A nanobody against a LuxR-related regulator from Priestia

The starting design was a nanobody set against a largely helical face of a LuxR C-terminal-related transcriptional regulator from Priestia. The structures and outcomes described here all came from computation, and none was checked by experiment.

Target: MDQTEKLLIGIENVLSIASELVDEVSRLKDVEEECRILKEKLFLKQFSKAEKEVFALALDGHSISEMQEILYKAKDTIKMQRRSILQKLNASSMSEAVQQFKNIS

Starting nanobody: EVQLVESGGGLVQPGGSLRLSCVGSGRTLRDYSVGWYRQAPGQEPEFLARITTAGFEMYADSVKGRFTISRDLAKSTVYLQMDYLKPEDTAVYYCNAFPSGSSGAAWGQGTQVTVSS

Predicted starting complex, target first:
Amino acid sequence: MDQTEKLLIGIENVLSIASELVDEVSRLKDVEEECRILKEKLFLKQFSKAEKEVFALALDGHSISEMQEILYKAKDTIKMQRRSILQKLNASSMSEAVQQFKNIS
Amino acid sequence: EVQLVESGGGLVQPGGSLRLSCVGSGRTLRDYSVGWYRQAPGQEPEFLARITTAGFEMYADSVKGRFTISRDLAKSTVYLQMDYLKPEDTAVYYCNAFPSGSSGAAWGQGTQVTVSS
Repeated sequence: MDQTEKLLIGIENVLSIASELVDEVSRLKDVEEECRILKEKLFLKQFSKAEKEVFALALDGHSISEMQEILYKAKDTIKMQRRSILQKLNASSMSEAVQQFKNIS
Repeated sequence: EVQLVESGGGLVQPGGSLRLSCVGSGRTLRDYSVGWYRQAPGQEPEFLARITTAGFEMYADSVKGRFTISRDLAKSTVYLQMDYLKPEDTAVYYCNAFPSGSSGAAWGQGTQVTVSS
């Protein structure tokens, strides 16, 4: 077997390994995404429907005034939902609450 | 800025289904919270459903269980699947897109949905 054949076999082996690694990385990314979704669902289960809506908009960075426009709810209603969220999370601000959610990923 | 075009409206019998599409151009919808609203003549717009940038779905009580919001980011499209349609669902349906962390939504032109026997 000459040096050219040995080199070509080596290159084929490296490419095969790389292909297997790409496939495995793809599978791990799918598992990680599923795990993230489940953790988020568990975190959100402590909230009522209305609280989930307010929290989801807070995650997108919306103010209470924007939440009024988006949800067509009174400002006081949204403030009550925010207070309930903060109490359930033992958080002092919506920024802290958002950070707790982001940390579970 | 993103530009939105709705489609999929039309005439349908009570109990029927329609799927509305909201296609974004100019920018990907990946960084937009996209919602569906409807307005009947002489009425204020009504919130129906929204999908946030993280993919969190929310629904008005009036349509929960009948309407489903979804998205296909590769096609820059957000869908509203409407099942078990009632005459009360007759309206012009609009989508809007809010950029993350800001106000000032982009709106589509609207698509008419008519539910009548």

Residues are numbered sequentially along each chain, not by an antibody scheme. In CDR2, the binder's F56 rested on target L44, K52 and A56, its T52 on A56 and D60, and its M58 on E53 and L57. Binder T53, S100 and G101 all hydrogen bonded to target D60. Binder Y37, P45, R50 and F98 met the target around H62, I70 and Y72, while binder Y59 and D61 engaged target K49. Each variant was made from the parent sequence, meaning the best design up to that point.

Computationally, the binder carrying G101E/S102L in CDR3 bound less well than the parent sequence. G101 had made a backbone-to-backbone hydrogen bond with target D60, and S102 had only grazed target H62 and E66. The variant could not be placed reliably on the target. A glutamate near D60 and E66 might be repelled, but the two mutations were not tested separately.

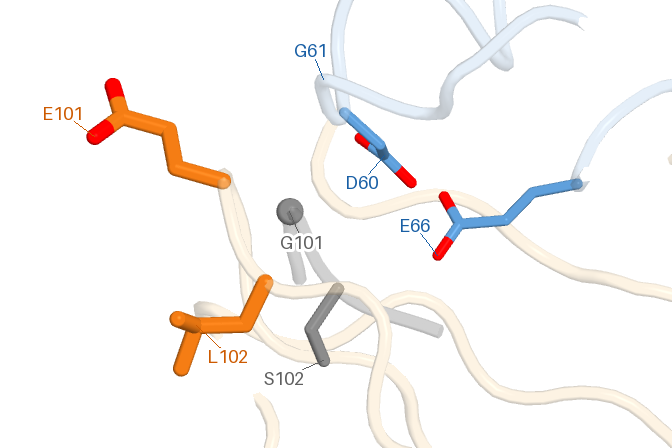
G101E/S102L near target D60, G61 and E66, with old side chains in gray, new ones in orange and target residues in blue. Here and below, any dashes link polar atoms that lie close in one sampled model; the text goes by what most predictions agree on, which may be fewer bonds.

The interaction made by the T52Y variant was predicted to lose strength. This CDR2 threonine had sat against target A56 and D60, and with tyrosine no dependable binding arrangement emerged. The ring was probably too large for the space.

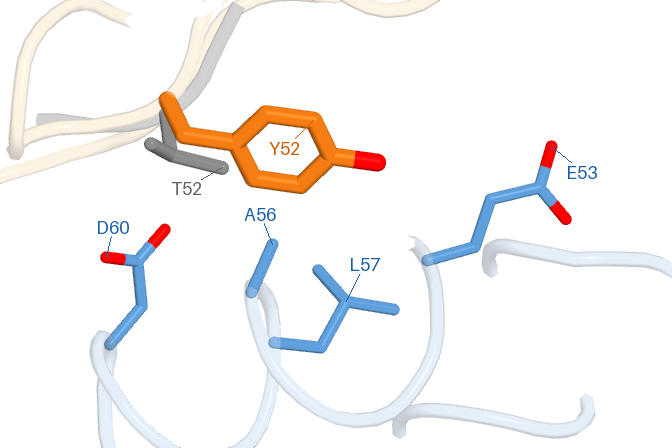
T52Y with target E53, A56, L57 and D60.

F56Y/G101A probably made a worse binder, and its position on the target was uncertain. It added a hydroxyl to the ring lying on target L44, K52 and A56, and a methyl to the glycine bonded to target D60. Burying a polar group or restricting the loop could each have been costly.

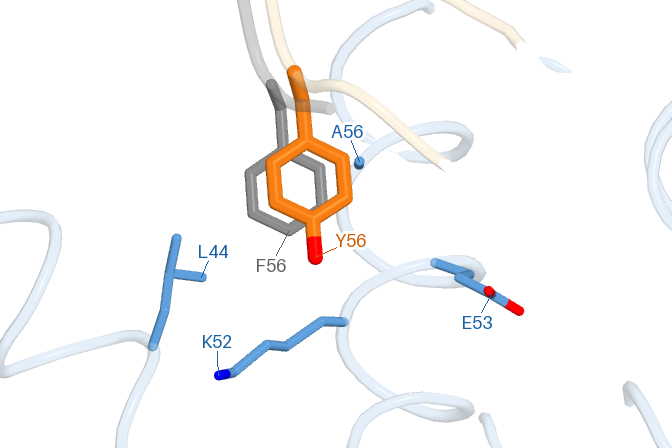
F56Y with target L44, K52, E53 and A56.

Versus the parent sequence, A105I was probably the weaker binder. A105 in CDR3 had no lasting contact with the target, yet the variant lacked a well-defined complex. The contacts did not explain this.

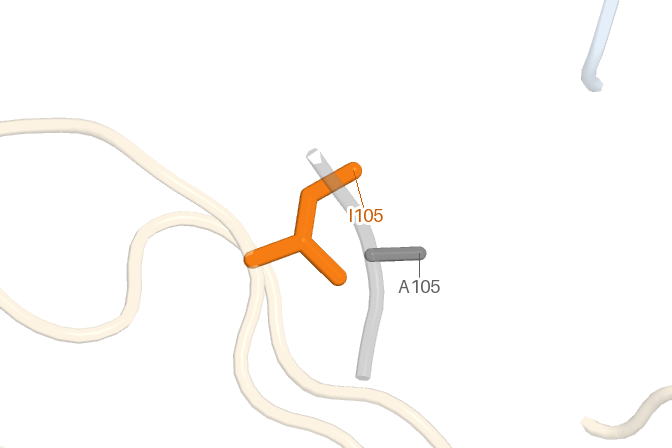
A105I, with no target residue close enough to be drawn.

F56I appeared favorable to predicted binding, and it became the parent sequence. Isoleucine kept the packing on target L44 and A56 while giving up the contact with K52. A compact aliphatic side chain may have fitted this nonpolar patch more comfortably than a ring.

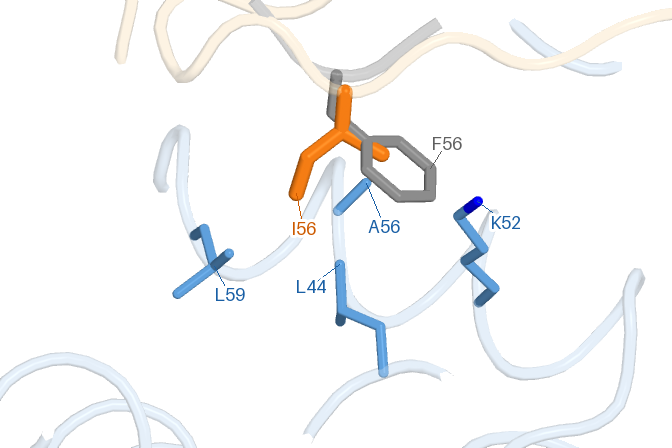
F56I with target L44, K52, A56 and L59.

With T53S applied, predicted binding went up, and the mutation was carried forward. Serine kept both the backbone and side-chain hydrogen bonds to target D60, losing only threonine's packing against it. In CDR3, the backbone of F98 gained a hydrogen bond to target H62, and S100 settled against G61 and H62. Removing a methyl while keeping the hydroxyl perhaps let the loops seat more closely.

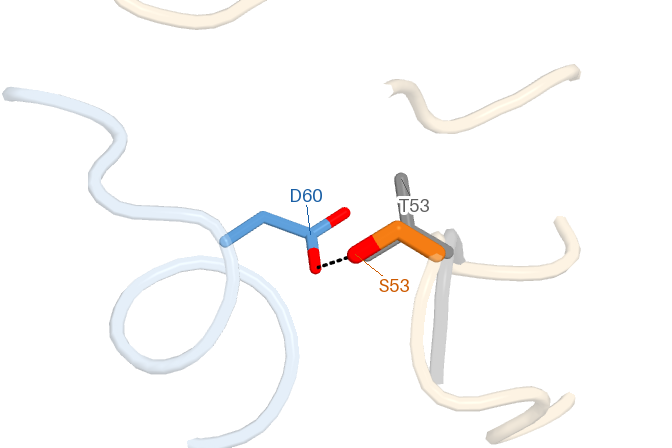
T53S with target D60.

In the models, the binder carrying R50M in CDR2 bound unfavorably compared with the parent sequence. Methionine lay on target I70 just as arginine had. Binder S33 gained hydrogen bonds to target D60 and H62, but F98 lost its bond to H62 and its packing on H62 and E66. The cost may therefore have come indirectly, through CDR3.

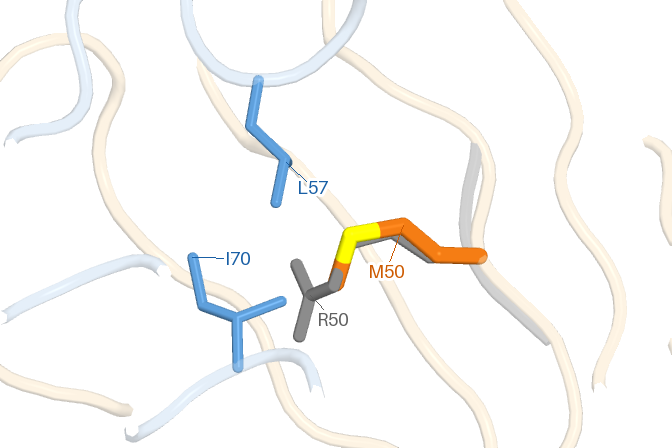
R50M with target L57 and I70.

The interaction made by I56F/Y59R was predicted to lose a great deal of strength, and no reliable complex was found. The variant put the ring back beside target L44 and A56 and replaced Y59, whose backbone had bonded to target K49. Phenylalanine had already fared worse than isoleucine, and arginine near a lysine might have added repulsion, though its share was unknown.

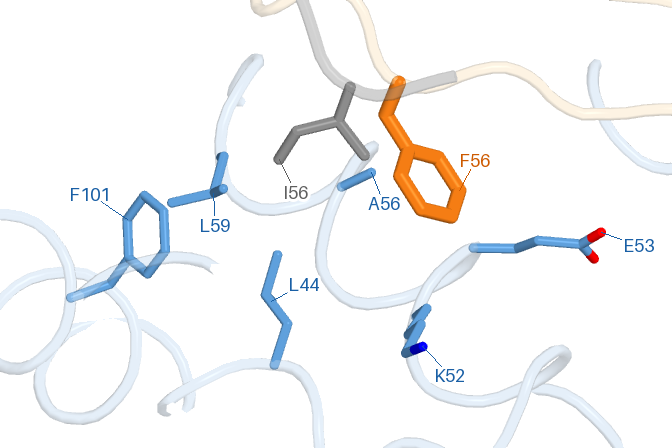
I56F with target L44, K52, E53, A56, L59 and F101.

A54L probably made a better binder, and it joined the parent sequence. This CDR2 alanine had hardly reached target D60, whereas leucine nestled among target L44, A56, L59 and F101. Covering that hydrophobic cluster was the likely source of the gain. The whole binder also shifted: I56 left target L44 and A56, Y37 left target Y72, and S33 came against target D60. In CDR1, R30 formed a salt bridge with target E33, although this put it near the like charge of target R36.

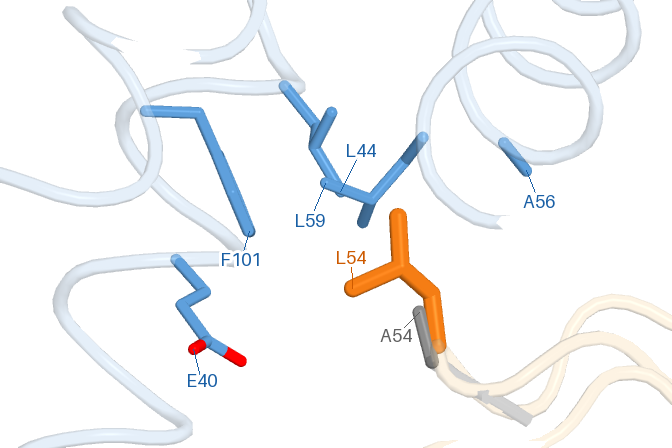
A54L with target E40, L44, A56, L59 and F101, the old binder laid onto the new pose.

Against the new parent sequence, S53F was probably a far weaker binder. Serine had made two hydrogen bonds to target D60, and the variant had no trustworthy placement. Phenylalanine lacks the hydroxyl and brings a bulky nonpolar ring to a carboxylate. Together with T53S, this suggested that the position needed something small and polar.

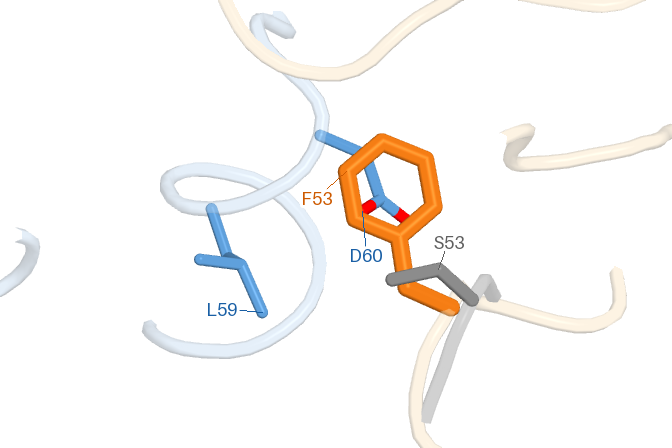
S53F with target L59 and D60, the variant laid onto the earlier design's pose.

R30K appeared strongly unfavorable to predicted binding. Lysine kept the positive charge but held no consistent contact with the target, so the salt bridge to E33 was gone. Arginine's longer reach and broad guanidinium group may have mattered more than charge alone.

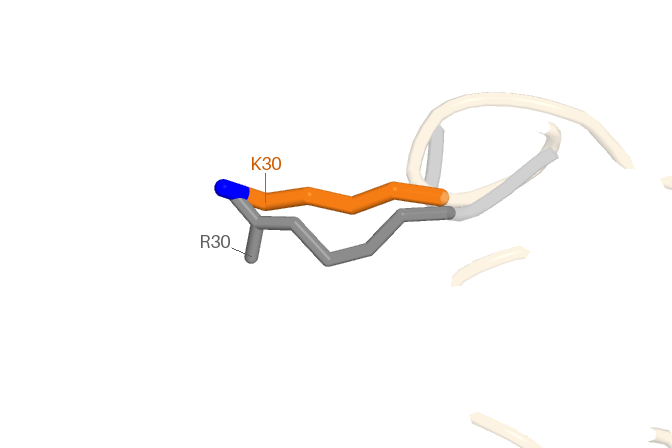
R30K, the old binder laid onto the new pose, with no target residue close enough to be drawn.

When R30E was applied, predicted binding went down. Glutamate also lost the bridge to target E33 and formed no stable pairing with R36 in its place. The binder moved, with S33 leaving target D60 and H62, Y37 engaging I70 and Y72, and P45 meeting Y72. These framework contacts might explain why reversing the charge cost less than lysine did.

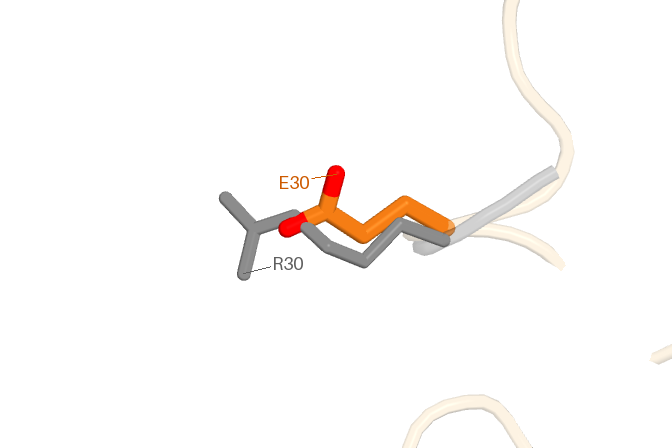
R30E, the old binder laid onto the new pose, with no target residue close enough to be drawn.

By computation, the binder carrying T52G bound less favorably than the parent sequence. Threonine had packed on target A56, while glycine only brushed D60. Binder I56 regained contact with target A56, apparently without making up the loss. With tyrosine and glycine both unfavorable, position 52 seemed to need a side chain of modest size.

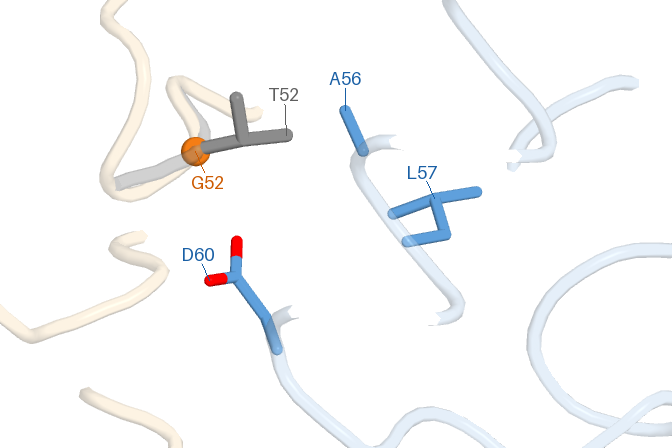
T52G with target A56, L57 and D60.

The R50V/I56T variant was expected to lose much of the parent sequence's strength. Position 50 moved from target H62 to I70, and position 56 from target K52 to A56. As the binder shifted, Y37 picked up contacts with target I70 and S33 traded packing on D60 for a hydrogen bond, but R30 lost its salt bridge to E33. That loss may have contributed, though neither mutation could be singled out.

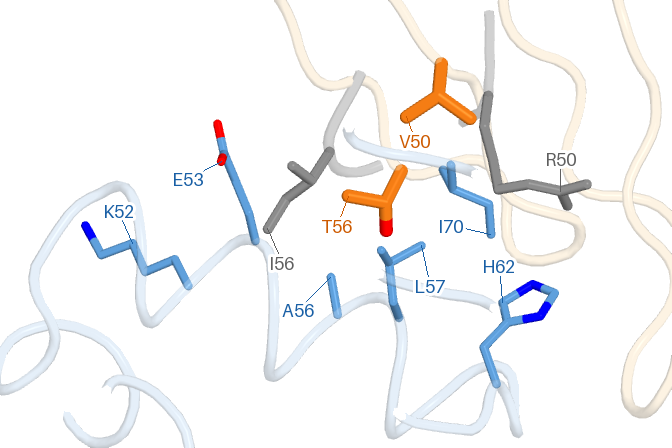
R50V/I56T with target K52, E53, A56, L57, H62 and I70.

S33Y/M58F probably made a much worse binder, with no settled position on the target. S33 in CDR1 had lain against target D60 and H62 and hydrogen bonded to H62, while the flexible M58 had spread across target E53, L57, I70 and L71. Either rigid ring could have crowded its site.

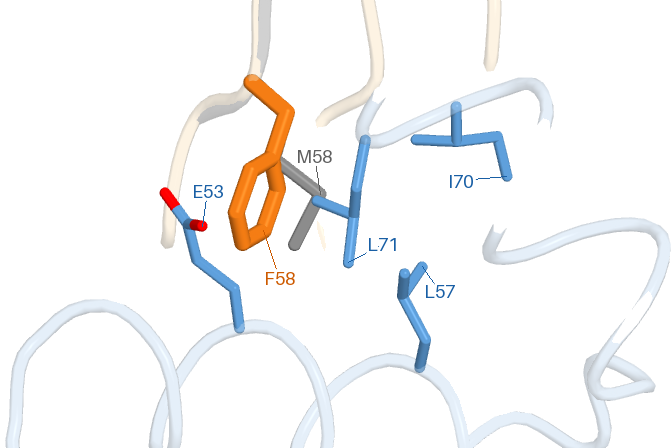
M58F with target E53, L57, I70 and L71, the variant laid onto the earlier design's pose.

Versus the parent sequence, L54I was probably an equally good binder, and leucine was retained. Isoleucine touched the same target residues, L44, A56, L59 and F101. Nearby, binder I56 exchanged target K52 for E53 and A56, and F98 reached target G61. The cluster seemed to accept either branching pattern at this size.

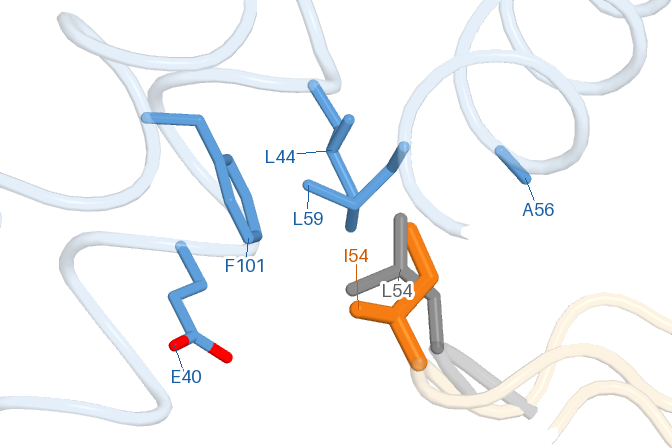
L54I with target E40, L44, A56, L59 and F101.

T52V/F98K seemed favorable to modelled binding, and both mutations were kept. Valine, similar to threonine in shape but nonpolar, stayed on target A56 and added L57. Lysine at 98 lay along target G61 and H62, where phenylalanine had touched H62 and E66, and binder S100 gained a hydrogen bond to the backbone of target L59. Valine plausibly suited its hydrophobic neighbors and lysine the acidic surroundings, but K98 showed no salt bridge, and neither mutation could be credited alone.

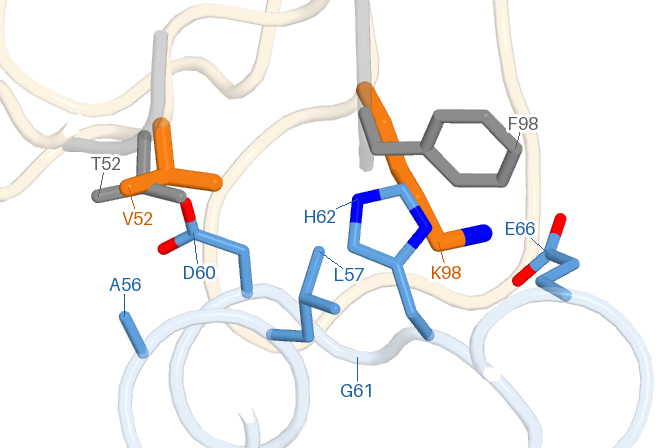
T52V/F98K with target A56, L57, D60, G61, H62 and E66.

That variant was the best design overall. It carried T52V/T53S/A54L/F56I/F98K, had a confidently modelled interface, and was predicted to bind far better than the starting nanobody.

Final nanobody: EVQLVESGGGLVQPGGSLRLSCVGSGRTLRDYSVGWYRQAPGQEPEFLARIVSLGIEMYADSVKGRFTISRDLAKSTVYLQMDYLKPEDTAVYYCNAKPSGSSGAAWGQGTQVTVSS

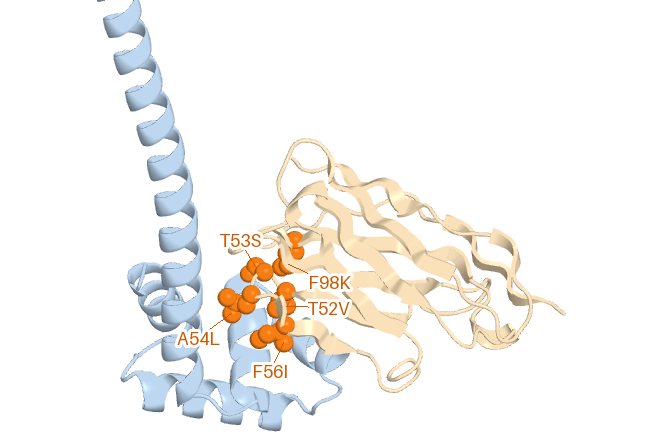
The final complex, with the target in pale blue, the binder in pale orange and side chains that differ from the start as orange spheres.

For this target, the predictions favored a CDR2 that set aliphatic side chains around a small hydrogen-bonding residue. Binder position 54 did best with leucine or isoleucine in the cluster of target L44, A56, L59 and F101, and position 53 with serine bonded to target D60. Position 52 suited a modest branched side chain over target A56 and L57, with M58 covering L57, I70 and L71. Isoleucine was preferred to phenylalanine at 56, although it made no steady contact in the final complex.

Around that core, the models favored arginine at binder position 30 to reach target E33. Binder S33, R50 and K98 gathered at target H62, S100 bonded to the backbone of target L59, and framework F47 rested on target E69 and I70. The predictions argued against large rings at 52 and 53, glycine at 52, and replacing R30 or R50. Rings at 33 and 58 and substitutions at G101 also fared poorly, though they were tested only in paired mutations.